Fitting a nanobody to phosphinothricin N-acetyltransferase

A surface that mixes positive, negative and nonpolar side chains poses a chemical problem: a binder must cover the greasy parts without stranding any charge away from water or a partner. This site on Suttonella phosphinothricin N-acetyltransferase was such a surface, with helices rich in lysine and glutamate lying beside strands and loops.

Target sequence: MTYQIRSYQPEDAAAIAEIFAYYVCHTTISFAETAPDAAQTAALAEDIRALSPYFVAELEGEVMGYAYAKPWGKMAGFARTYESTIYLRHSRDKALCKGMGEALYKALIEGIAAQSKVRSLYGVVVADNLPSHRLHEKLGFTKAAVLTDIGYKQGQWLDLWYWRYDFY

Starting nanobody (VHH): QVQLQESGGGLVQAGGSLRLSCAASGNISSIFGMGWYRQAPGKEREFVAGIGDTSTFYADSVKGRFTISRDNAKNTVYLQMNSLKPEDTAVYYCAARVDGVSGNYWGQGTQVTVSS

The two are predicted to dock like this:
Amino acid sequence: MTYQIRSYQPEDAAAIAEIFAYYVCHTTISFAETAPDAAQTAALAEDIRALSPYFVAELEGEVMGYAYAKPWGKMAGFARTYESTIYLRHSRDKALCKGMGEALYKALIEGIAAQSKVRSLYGVVVADNLPSHRLHEKLGFTKAAVLTDIGYKQGQWLDLWYWRYDFY
Amino acid sequence: QVQLQESGGGLVQAGGSLRLSCAASGNISSIFGMGWYRQAPGKEREFVAGIGDTSTFYADSVKGRFTISRDNAKNTVYLQMNSLKPEDTAVYYCAARVDGVSGNYWGQGTQVTVSS
């Protein structure tokens, strides 16, 4: 028994909102202060899907994680540089979901390569998120930059590491 | 290291078919995605089709005409190209993405020429 990677469907938005809300409310992993609800999540997903693949991991009908990307910024010069987003359900069964983050990220990399002329993909990771650093390293990302004291949450200043994957 | 060897290119009339093969050797256990790109003279190399563990992907220009498939026992990926058009003329390159390395390993390429 194992998870399946598939494209996002609008019905997934509620589960995705729930997954993200944990990280917003209980961690420093996301710098967001408030989490979008299901309707806001669905609306954002439509904007994202216009530009990027959007994958979910599903186990026995339940969404266990999601991944997508978007252009680094609004200006036309950023169109070939993307930033990834990947989150796994906090309460997931770790044994049944082993390797799921890797599987989601690999699907995203393949999907971006297929849909765009994107040259580089960045993952932006808070310094103390060790599992995420290990995942980026395993997939062949290299550390491109560190910005110290760039975020503030839960009474502490936070560093961001920028991991880069080059398609060519 | 991974080595990729393409075969199956050639000259075909518009409307015809060709099947490309790409055999992988070396550290094949680290491959997590394979695919085909093509490059016409004076243009950037562009994606054609890809195959990962659970998904296949196609460029819009080839959807419905090209099919990618894999024979894991032979470590070989195939591209079945049907309903070929003159604009499909290019050098076709096999590509592999591997754990721990950004970017692709590339084959040497095989020429496909579609005459009208």
């Amino acid at each position: 028994m194992t998870y399946q990677i598939r494209s996002y469907q609008p019905e997934d938005a509620a589960a995705i909102a729930e997954i993200f809300a944990y990280y917003v409310c209980h961690t420093t992993i996301s710098f967001a202060e408030t989490a979008p609800d299901a309707a806001q999540t669905a609306a954002l997903a439509e904007d994202i899907r216009a530009l990027s693949p959007y994958f979910v991991a599903e186990l026995e009908g339940e969404v266990m994680g999601y991944a997508y990307a978007k252009p680094w910024g609004k200006m036309a010069g950023f169109a070939r540089t993307y930033e990834s987003t990947i989150y796994l359900r906090h309460s997931r069964d770790k044994a049944l979901c082993k390797g799921m983050g890797e599987a989601l990220y690999k699907a995203l990399i393949e999907g971006i390569a297929a849909q765009s002329k994107v040259r580089s993909l960045y993952g932006v990771v808070v310094a103390d998120n060790l599992p995420s650093h290990r995942l980026h390293e395993k997939l062949g990302f290299t550390k491109a930059a560190v910005l110290t004291d760039i975020g503030y949450k839960q009474g502490q200043w936070l560093d961001l590491w920028y991991w880069r994957y080059d398609f060519y | 290291q991974v080595q990729l060897q393409e075969s199956g290119g050639g000259l075909v009339q518009a409307g015809g078919s060709l099947r490309l093969s790409c055999a992988a050797s070396g550290n094949i256990s680290s491959i997590f995605g394979m695919g085909w790109y093509r490059q016409a003279p004076g243009k950037e190399r562009e994606f054609v089709a890809g195959i990962g563990d659970t998904s296949t992907f196609y460029a819009d220009s080839v959807k419905g005409r090209f099919t990618i498939s894999r024979d894991n026992a032979k470590n070989t990926v195939y591209l079945q190209m049907n309903s070929l058009k003159p604009e499909d003329t290019a050098v076709y390159y096999c590509a592999a993405r591997v754990d721990g390395v950004s970017g692709n390993y590339w084959g040497q390429g095989t020429q496909v020429t579609v005459s009208s």

Residues are numbered sequentially along each chain, without an antibody numbering scheme. The structures were all computed, so every effect on binding below is a prediction and none is a measurement. Each step made a substitution in the current lead, initially the starting nanobody, and was judged against it.

Step 1. Binder Gly100, in CDR3, was changed to Arg. The glycine had made a backbone-to-backbone hydrogen bond with target Lys138. With Arg swapped in, the nanobody ended up a weaker predicted binder, and the lead stood. The variant could not be placed reliably on the target, so no contacts were available to explain the result.

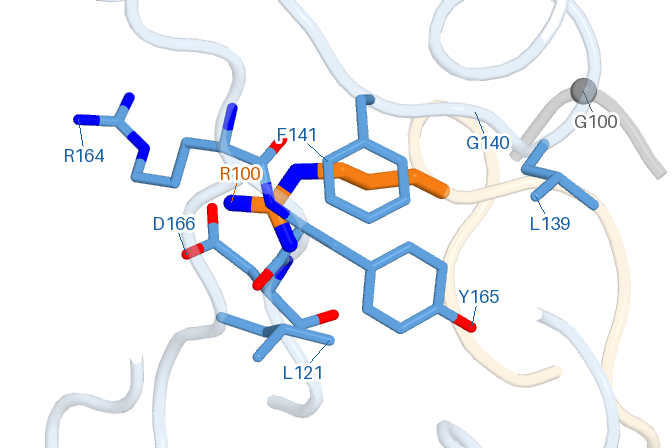
Gly100 to Arg, laid onto the earlier pose near target Leu139, Gly140 and Tyr165, with the old side chain gray, the new one orange and target residues blue. Only one of the repeated predictions is pictured each time, with dashes for its possible hydrogen bonds; the discussion ignores those that don't recur across predictions.

Step 2. The same Gly100, bonded to target Lys138 through its backbone, was changed to Tyr. In the presence of Tyr, predicted binding was enhanced, and this variant became the current lead. The hydrogen bond survived, and the ring lay against target Glu137 and Lys138. Charged side chains have hydrocarbon stems, and covering these probably helped, although contacts elsewhere also shifted.

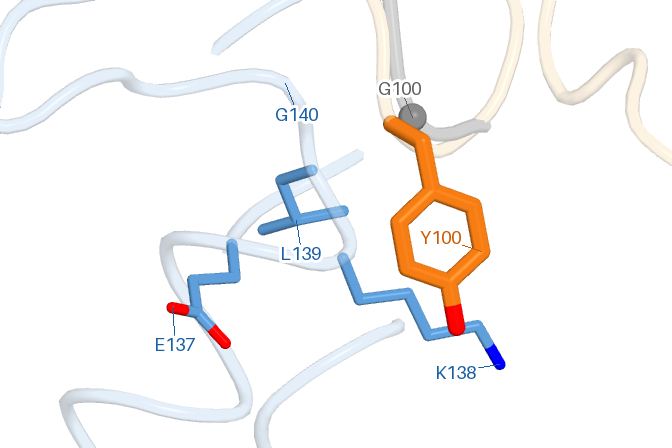
Gly100 to Tyr, with target Glu137, Lys138, Leu139 and Gly140.

Step 3. Binder Phe32, in CDR1, which rested against target Lys106, was changed to Glu. The variant was predicted to underperform the current lead by a wide margin and was dropped. No dependable binding geometry emerged. A carboxylate might seem a natural partner for lysine, but the ring's nonpolar surface was probably worth more here.

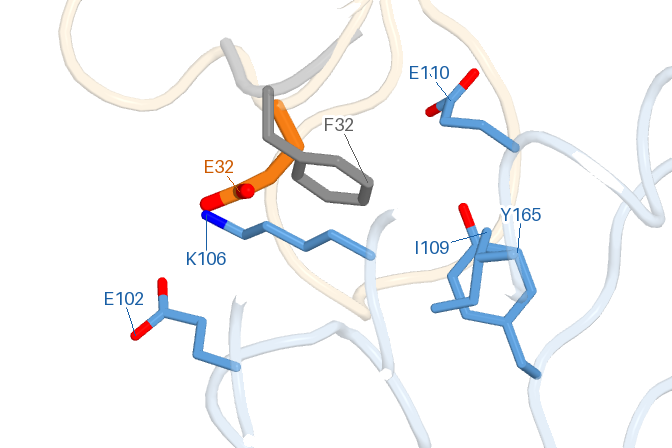
Phe32 to Glu, laid onto the earlier pose near target Glu102, Lys106, Ile109 and Glu110.

Step 4. Binder Asp99, in CDR3, was changed to Glu. The aspartate had formed a salt bridge with target Lys106, touched Lys138 and sat near the like charge of Glu102. The verdict was likely better binding in the model, and Glu99 joined Tyr100 in the lead. Its partners were unchanged, so the contacts did not explain the gain. The extra methylene may have let the charge settle more comfortably.

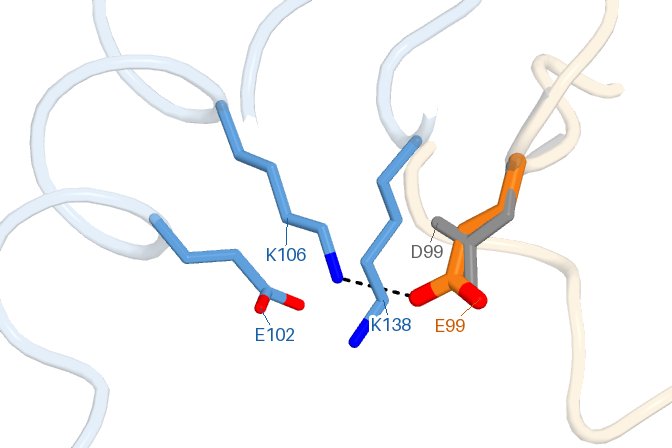
Asp99 to Glu, with target Glu102, Lys106 and Lys138.

Step 5. Binder Gly103, in CDR3, was changed to Asp. Its backbone had hydrogen-bonded to target Tyr165 and to the backbone of Asp166. The variant lost much of its predicted affinity and was discarded. Its placement on the target was uncertain. A backbone this close to a target strand may leave no room for a side chain.

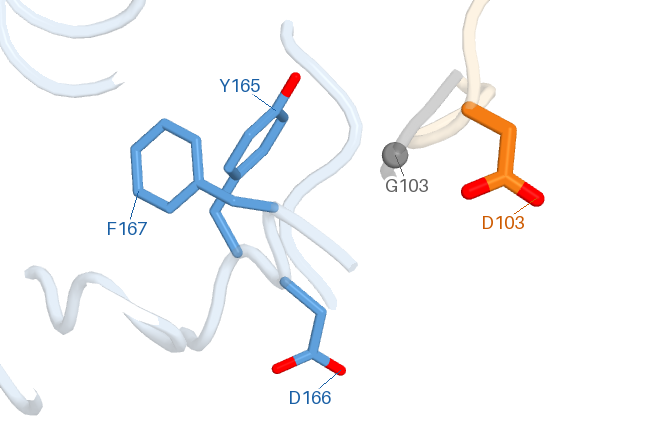
Gly103 to Asp, with target Tyr165, Asp166 and Phe167.

Step 6. Binder Asn104, in CDR3, which only grazed target Phe167, was changed to Thr. The swap left a weaker predicted binder and was not kept. Thr hydrogen-bonded to the Phe167 backbone, but binder Ser102 stopped packing against target Tyr165. The new bond may have come at the expense of the loop's overall fit.

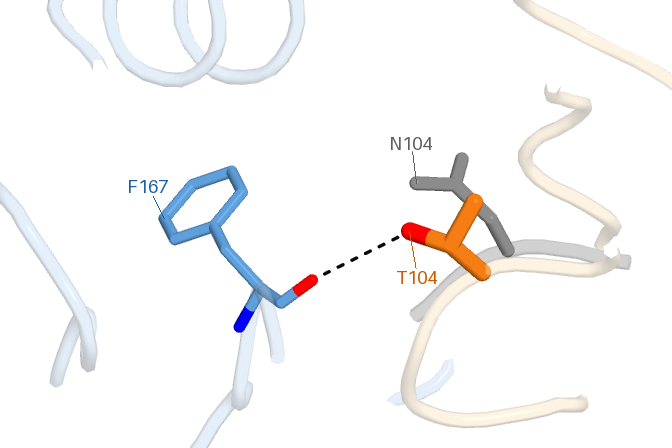
Asn104 to Thr, with target Phe167.

Step 7. Binder Gly103, with its backbone bonds to target Tyr165 and Asp166, was changed to Ser. With Ser present, modeled binding appeared sharply diminished, and the lead stood. Ser held no lasting contact with the target, and binder Arg97 lost its packing against Tyr165. Since even a small, neutral side chain was costly, the likely obstacle was space or backbone shape.

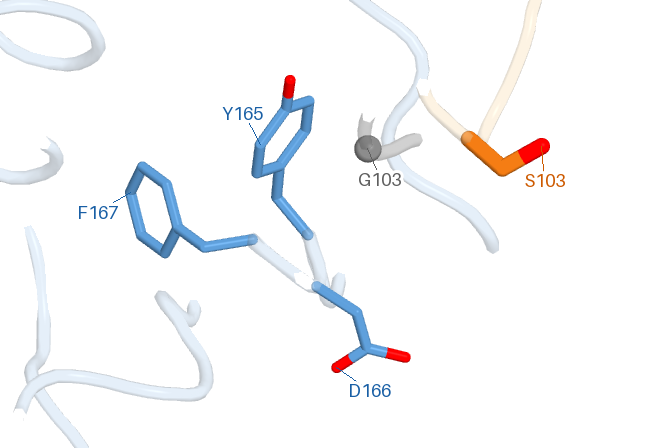
Gly103 to Ser, with target Tyr165, Asp166 and Phe167.

Step 8. Binder Phe32, which in this lead lay against target Lys106 and Ile109, was changed to Ile. The variant performed far below the current lead in the prediction and was set aside. It yielded no trustworthy pose. Being hydrophobic was apparently not enough, perhaps because branched Ile lacks the reach and flat face of a ring.

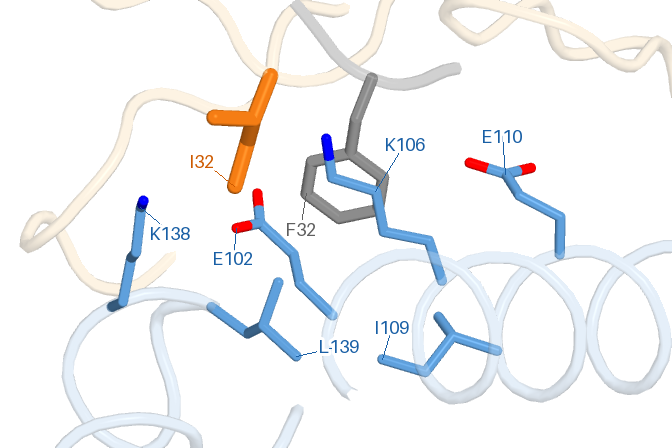
Phe32 to Ile, with target Lys106, Ile109, Glu110 and Leu139.

Step 9. Binder Gly52, in CDR2, which had no persistent target contact, was changed to Val. In short, much better binding was predicted, and Val52 joined Glu99 and Tyr100 in the lead. Val nestled against target Lys106 and Glu110, plausibly filling a gap between their stems. The whole nanobody also shifted, so the gain may have been partly indirect. Binder Phe32 traded target Ile109 for Leu139, while in the binder's framework Tyr37 reached target Tyr168 and Glu44 formed a salt bridge with target Arg80.

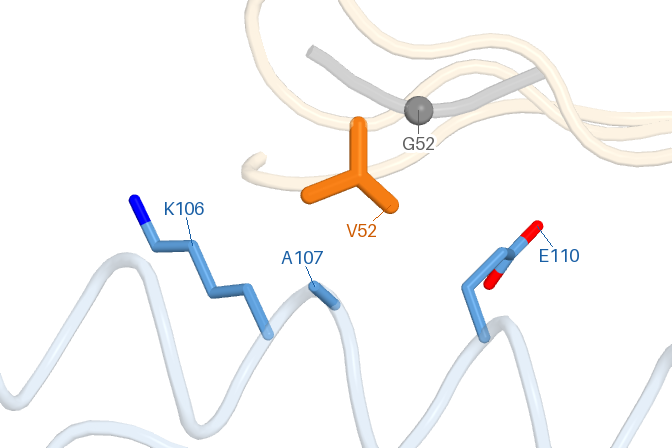
Gly52 to Val, with target Lys106, Ala107 and Glu110.

Step 10. Binder Ile51, in CDR2, which just brushed target Glu110, was changed to Met. The variant kept about the same predicted affinity and was not adopted. Met was equally marginal to the interface, which probably explained why the exchange mattered so little.

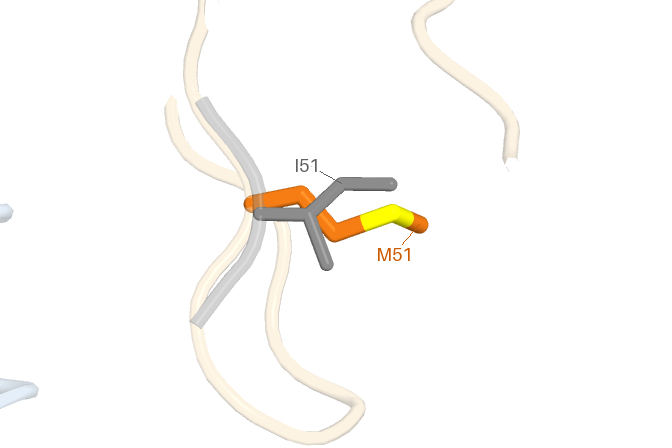
Ile51 to Met, with no target residue near enough to be drawn.

Step 11. Binder Tyr100, which covered target Glu137 and Lys138 and bonded to the Lys138 backbone, was changed to Thr. Swapping in Thr gave a weaker binder in the model, so Tyr stayed. The backbone bond remained, but the side-chain packing vanished amid other rearrangements. Thr was probably too short to cover those stems.

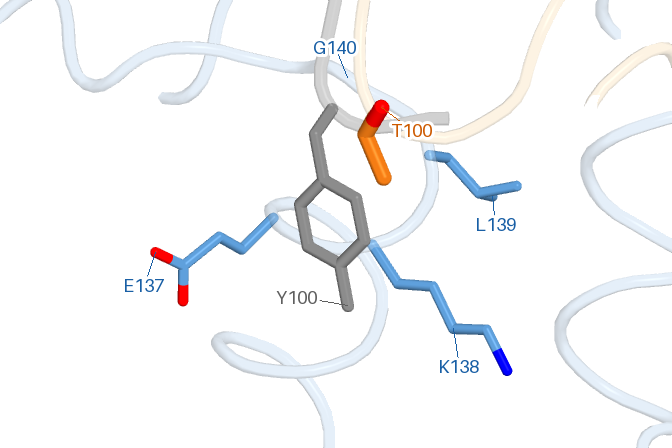
Tyr100 to Thr, with target Glu137, Lys138, Leu139 and Gly140.

Step 12. Binder Tyr100, still against target Glu137 and Lys138, was changed to Arg. In its presence, predicted binding appeared essentially unaffected, and the lead was retained. Arg kept the backbone bond and packed against Lys138, suggesting that a long side chain could stand in for the ring. Arg had done worse than Gly in step 1, so its effect seemed to depend on the surrounding design.

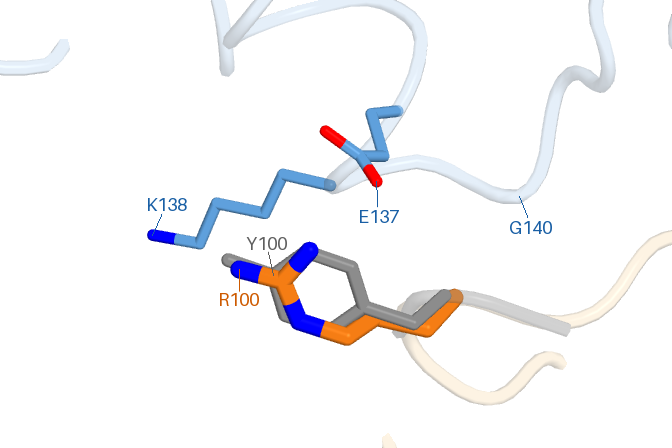
Tyr100 to Arg, with target Glu137, Lys138 and Gly140.

Step 13. Binder Gly103, now bonded only to the backbone of target Asp166, was changed to Asp in the lead carrying Val52. The variant was predicted to fall far short of the current lead and was dropped. Asp made no stable contact, and binder Tyr37 and Trp106 both left target Tyr168. As with Ser, a side chain here probably disrupted the close backbone pairing.

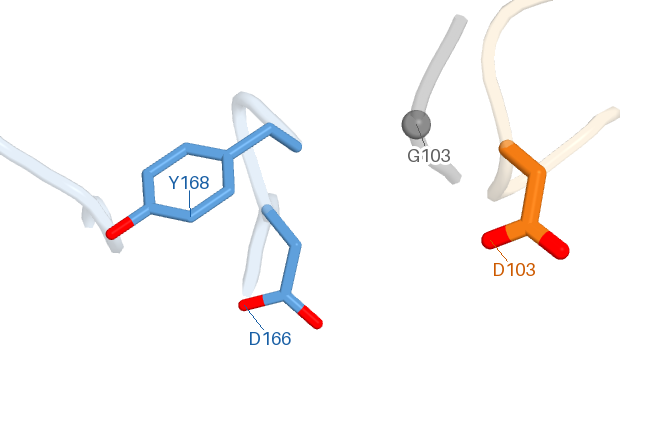
Gly103 to Asp, with target Asp166 and Tyr168.

Step 14. Binder Val52, seated against target Lys106 and Glu110, was changed to Tyr. The forecast was much worse binding, so Val stayed. Tyr kept those partners, added target Ala107 and hydrogen-bonded to the Ala103 backbone. However, binder Phe32, Phe47 and Phe57 lost contact with target Leu139, Glu110 and Ala107, respectively. The bulky ring probably unseated its neighbors, a cost that added contacts did not repay.

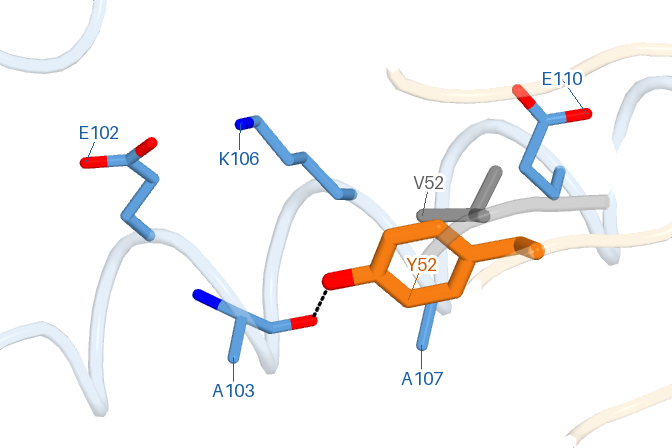
Val52 to Tyr, with target Ala103, Lys106, Ala107 and Glu110.

Step 15. Binder Arg97, in CDR3, was changed to Asn. The arginine had packed against target Ile109, formed a salt bridge with Glu110 and hydrogen-bonded to Tyr165. The Asn variant lost predicted affinity heavily and was discarded. The model gave it no convincing placement. Short, neutral Asn presumably could supply neither the reach nor the charge.

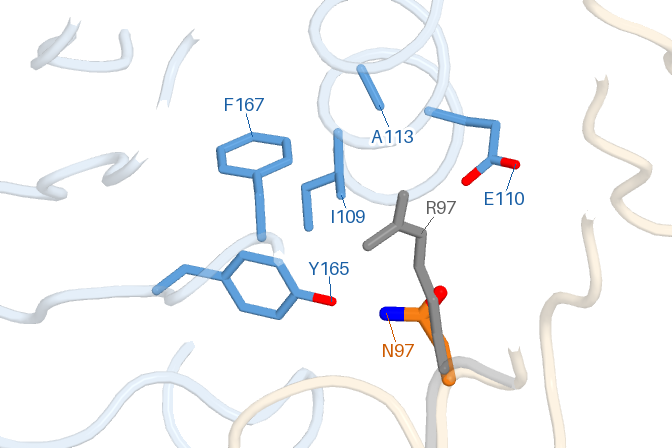
Arg97 to Asn, laid onto the earlier pose near target Ile109, Glu110 and Tyr165.

Step 16. Binder Phe57, in CDR2, which lay against target Phe55, Ala107, Glu110 and Gly111, was changed to Tyr. With Tyr swapped in, the nanobody was expected to bind more weakly, and Phe stayed. The ring kept Glu110 and Gly111 but lost target Phe55 and Ala107. The added hydroxyl probably fitted poorly in this snug, largely nonpolar spot.

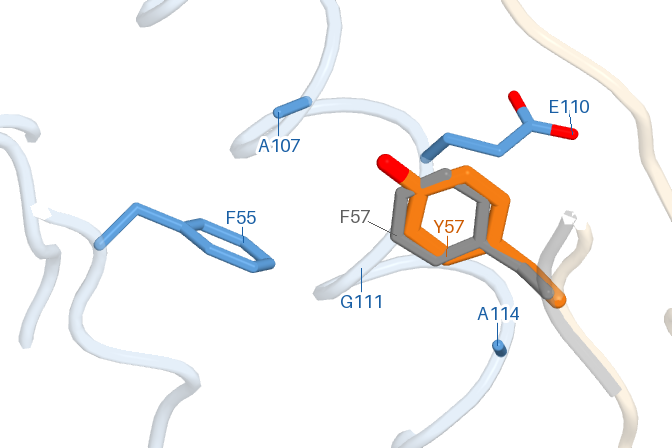
Phe57 to Tyr, with target Phe55, Ala107, Glu110 and Gly111.

Step 17. Binder Phe32, now against target Lys106 and Leu139, was changed to Trp. With Trp present, computed binding appeared much the same, and the lead was retained. The larger ring kept both partners and also reached target Ile109 and Tyr165. Losses elsewhere, including the salt bridge from binder Glu44 to target Arg80, may have offset the gains.

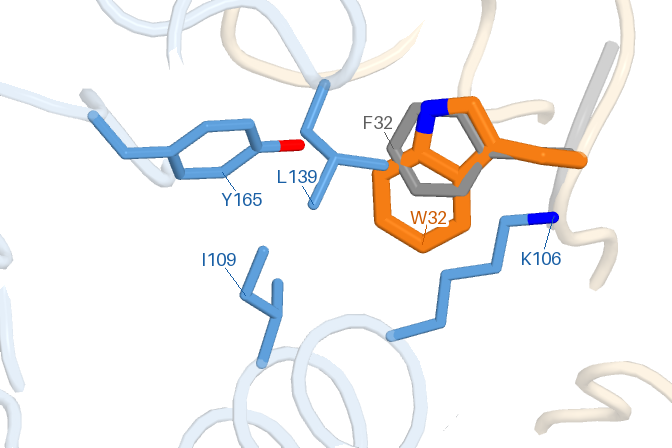
Phe32 to Trp, with target Lys106, Ile109, Leu139 and Tyr165.

The best design overall was the lead from step 9, carrying Gly52 to Val, Asp99 to Glu and Gly100 to Tyr. It was predicted to bind far better than the starting nanobody, with a confidently modeled interface.

Final sequence: QVQLQESGGGLVQAGGSLRLSCAASGNISSIFGMGWYRQAPGKEREFVAGIVDTSTFYADSVKGRFTISRDNAKNTVYLQMNSLKPEDTAVYYCAARVEYVSGNYWGQGTQVTVSS

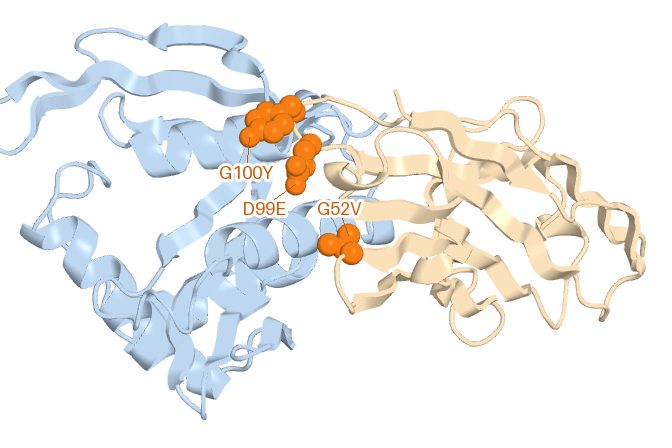
The final complex, with the target pale blue, the binder pale orange and the side chains that differ from the start as orange spheres.

Against the target helix bearing Lys106 and Glu110, the predictions favored an aromatic ring at binder position 32, compact nonpolar Val at 52, Phe at 57 and long, positive Arg at 97. Near target Lys138, they favored Glu over Asp at binder position 99, where it ended in a salt bridge with that lysine, and a side chain at 100 large enough to cover the lysine's stem. Tyr served there, as did Arg in the later background. Beside target Asp166, they favored Gly at binder position 103, leaving the backbones free to pair. The binder's framework completed the modeled interface, with Phe47 on the helix, Tyr37 and Trp106 on target Tyr168, and Glu44 and Glu46 paired with target Arg80 and Lys117, respectively.

The predictions argued against adding a side chain at binder position 103, removing the ring at 32, shortening 97 or 100, and placing Thr at 104 or Tyr at 52 or 57. Overall, they favored covering the stems of the target's charged residues with side chains sized to the available space, while leaving neighboring contacts intact.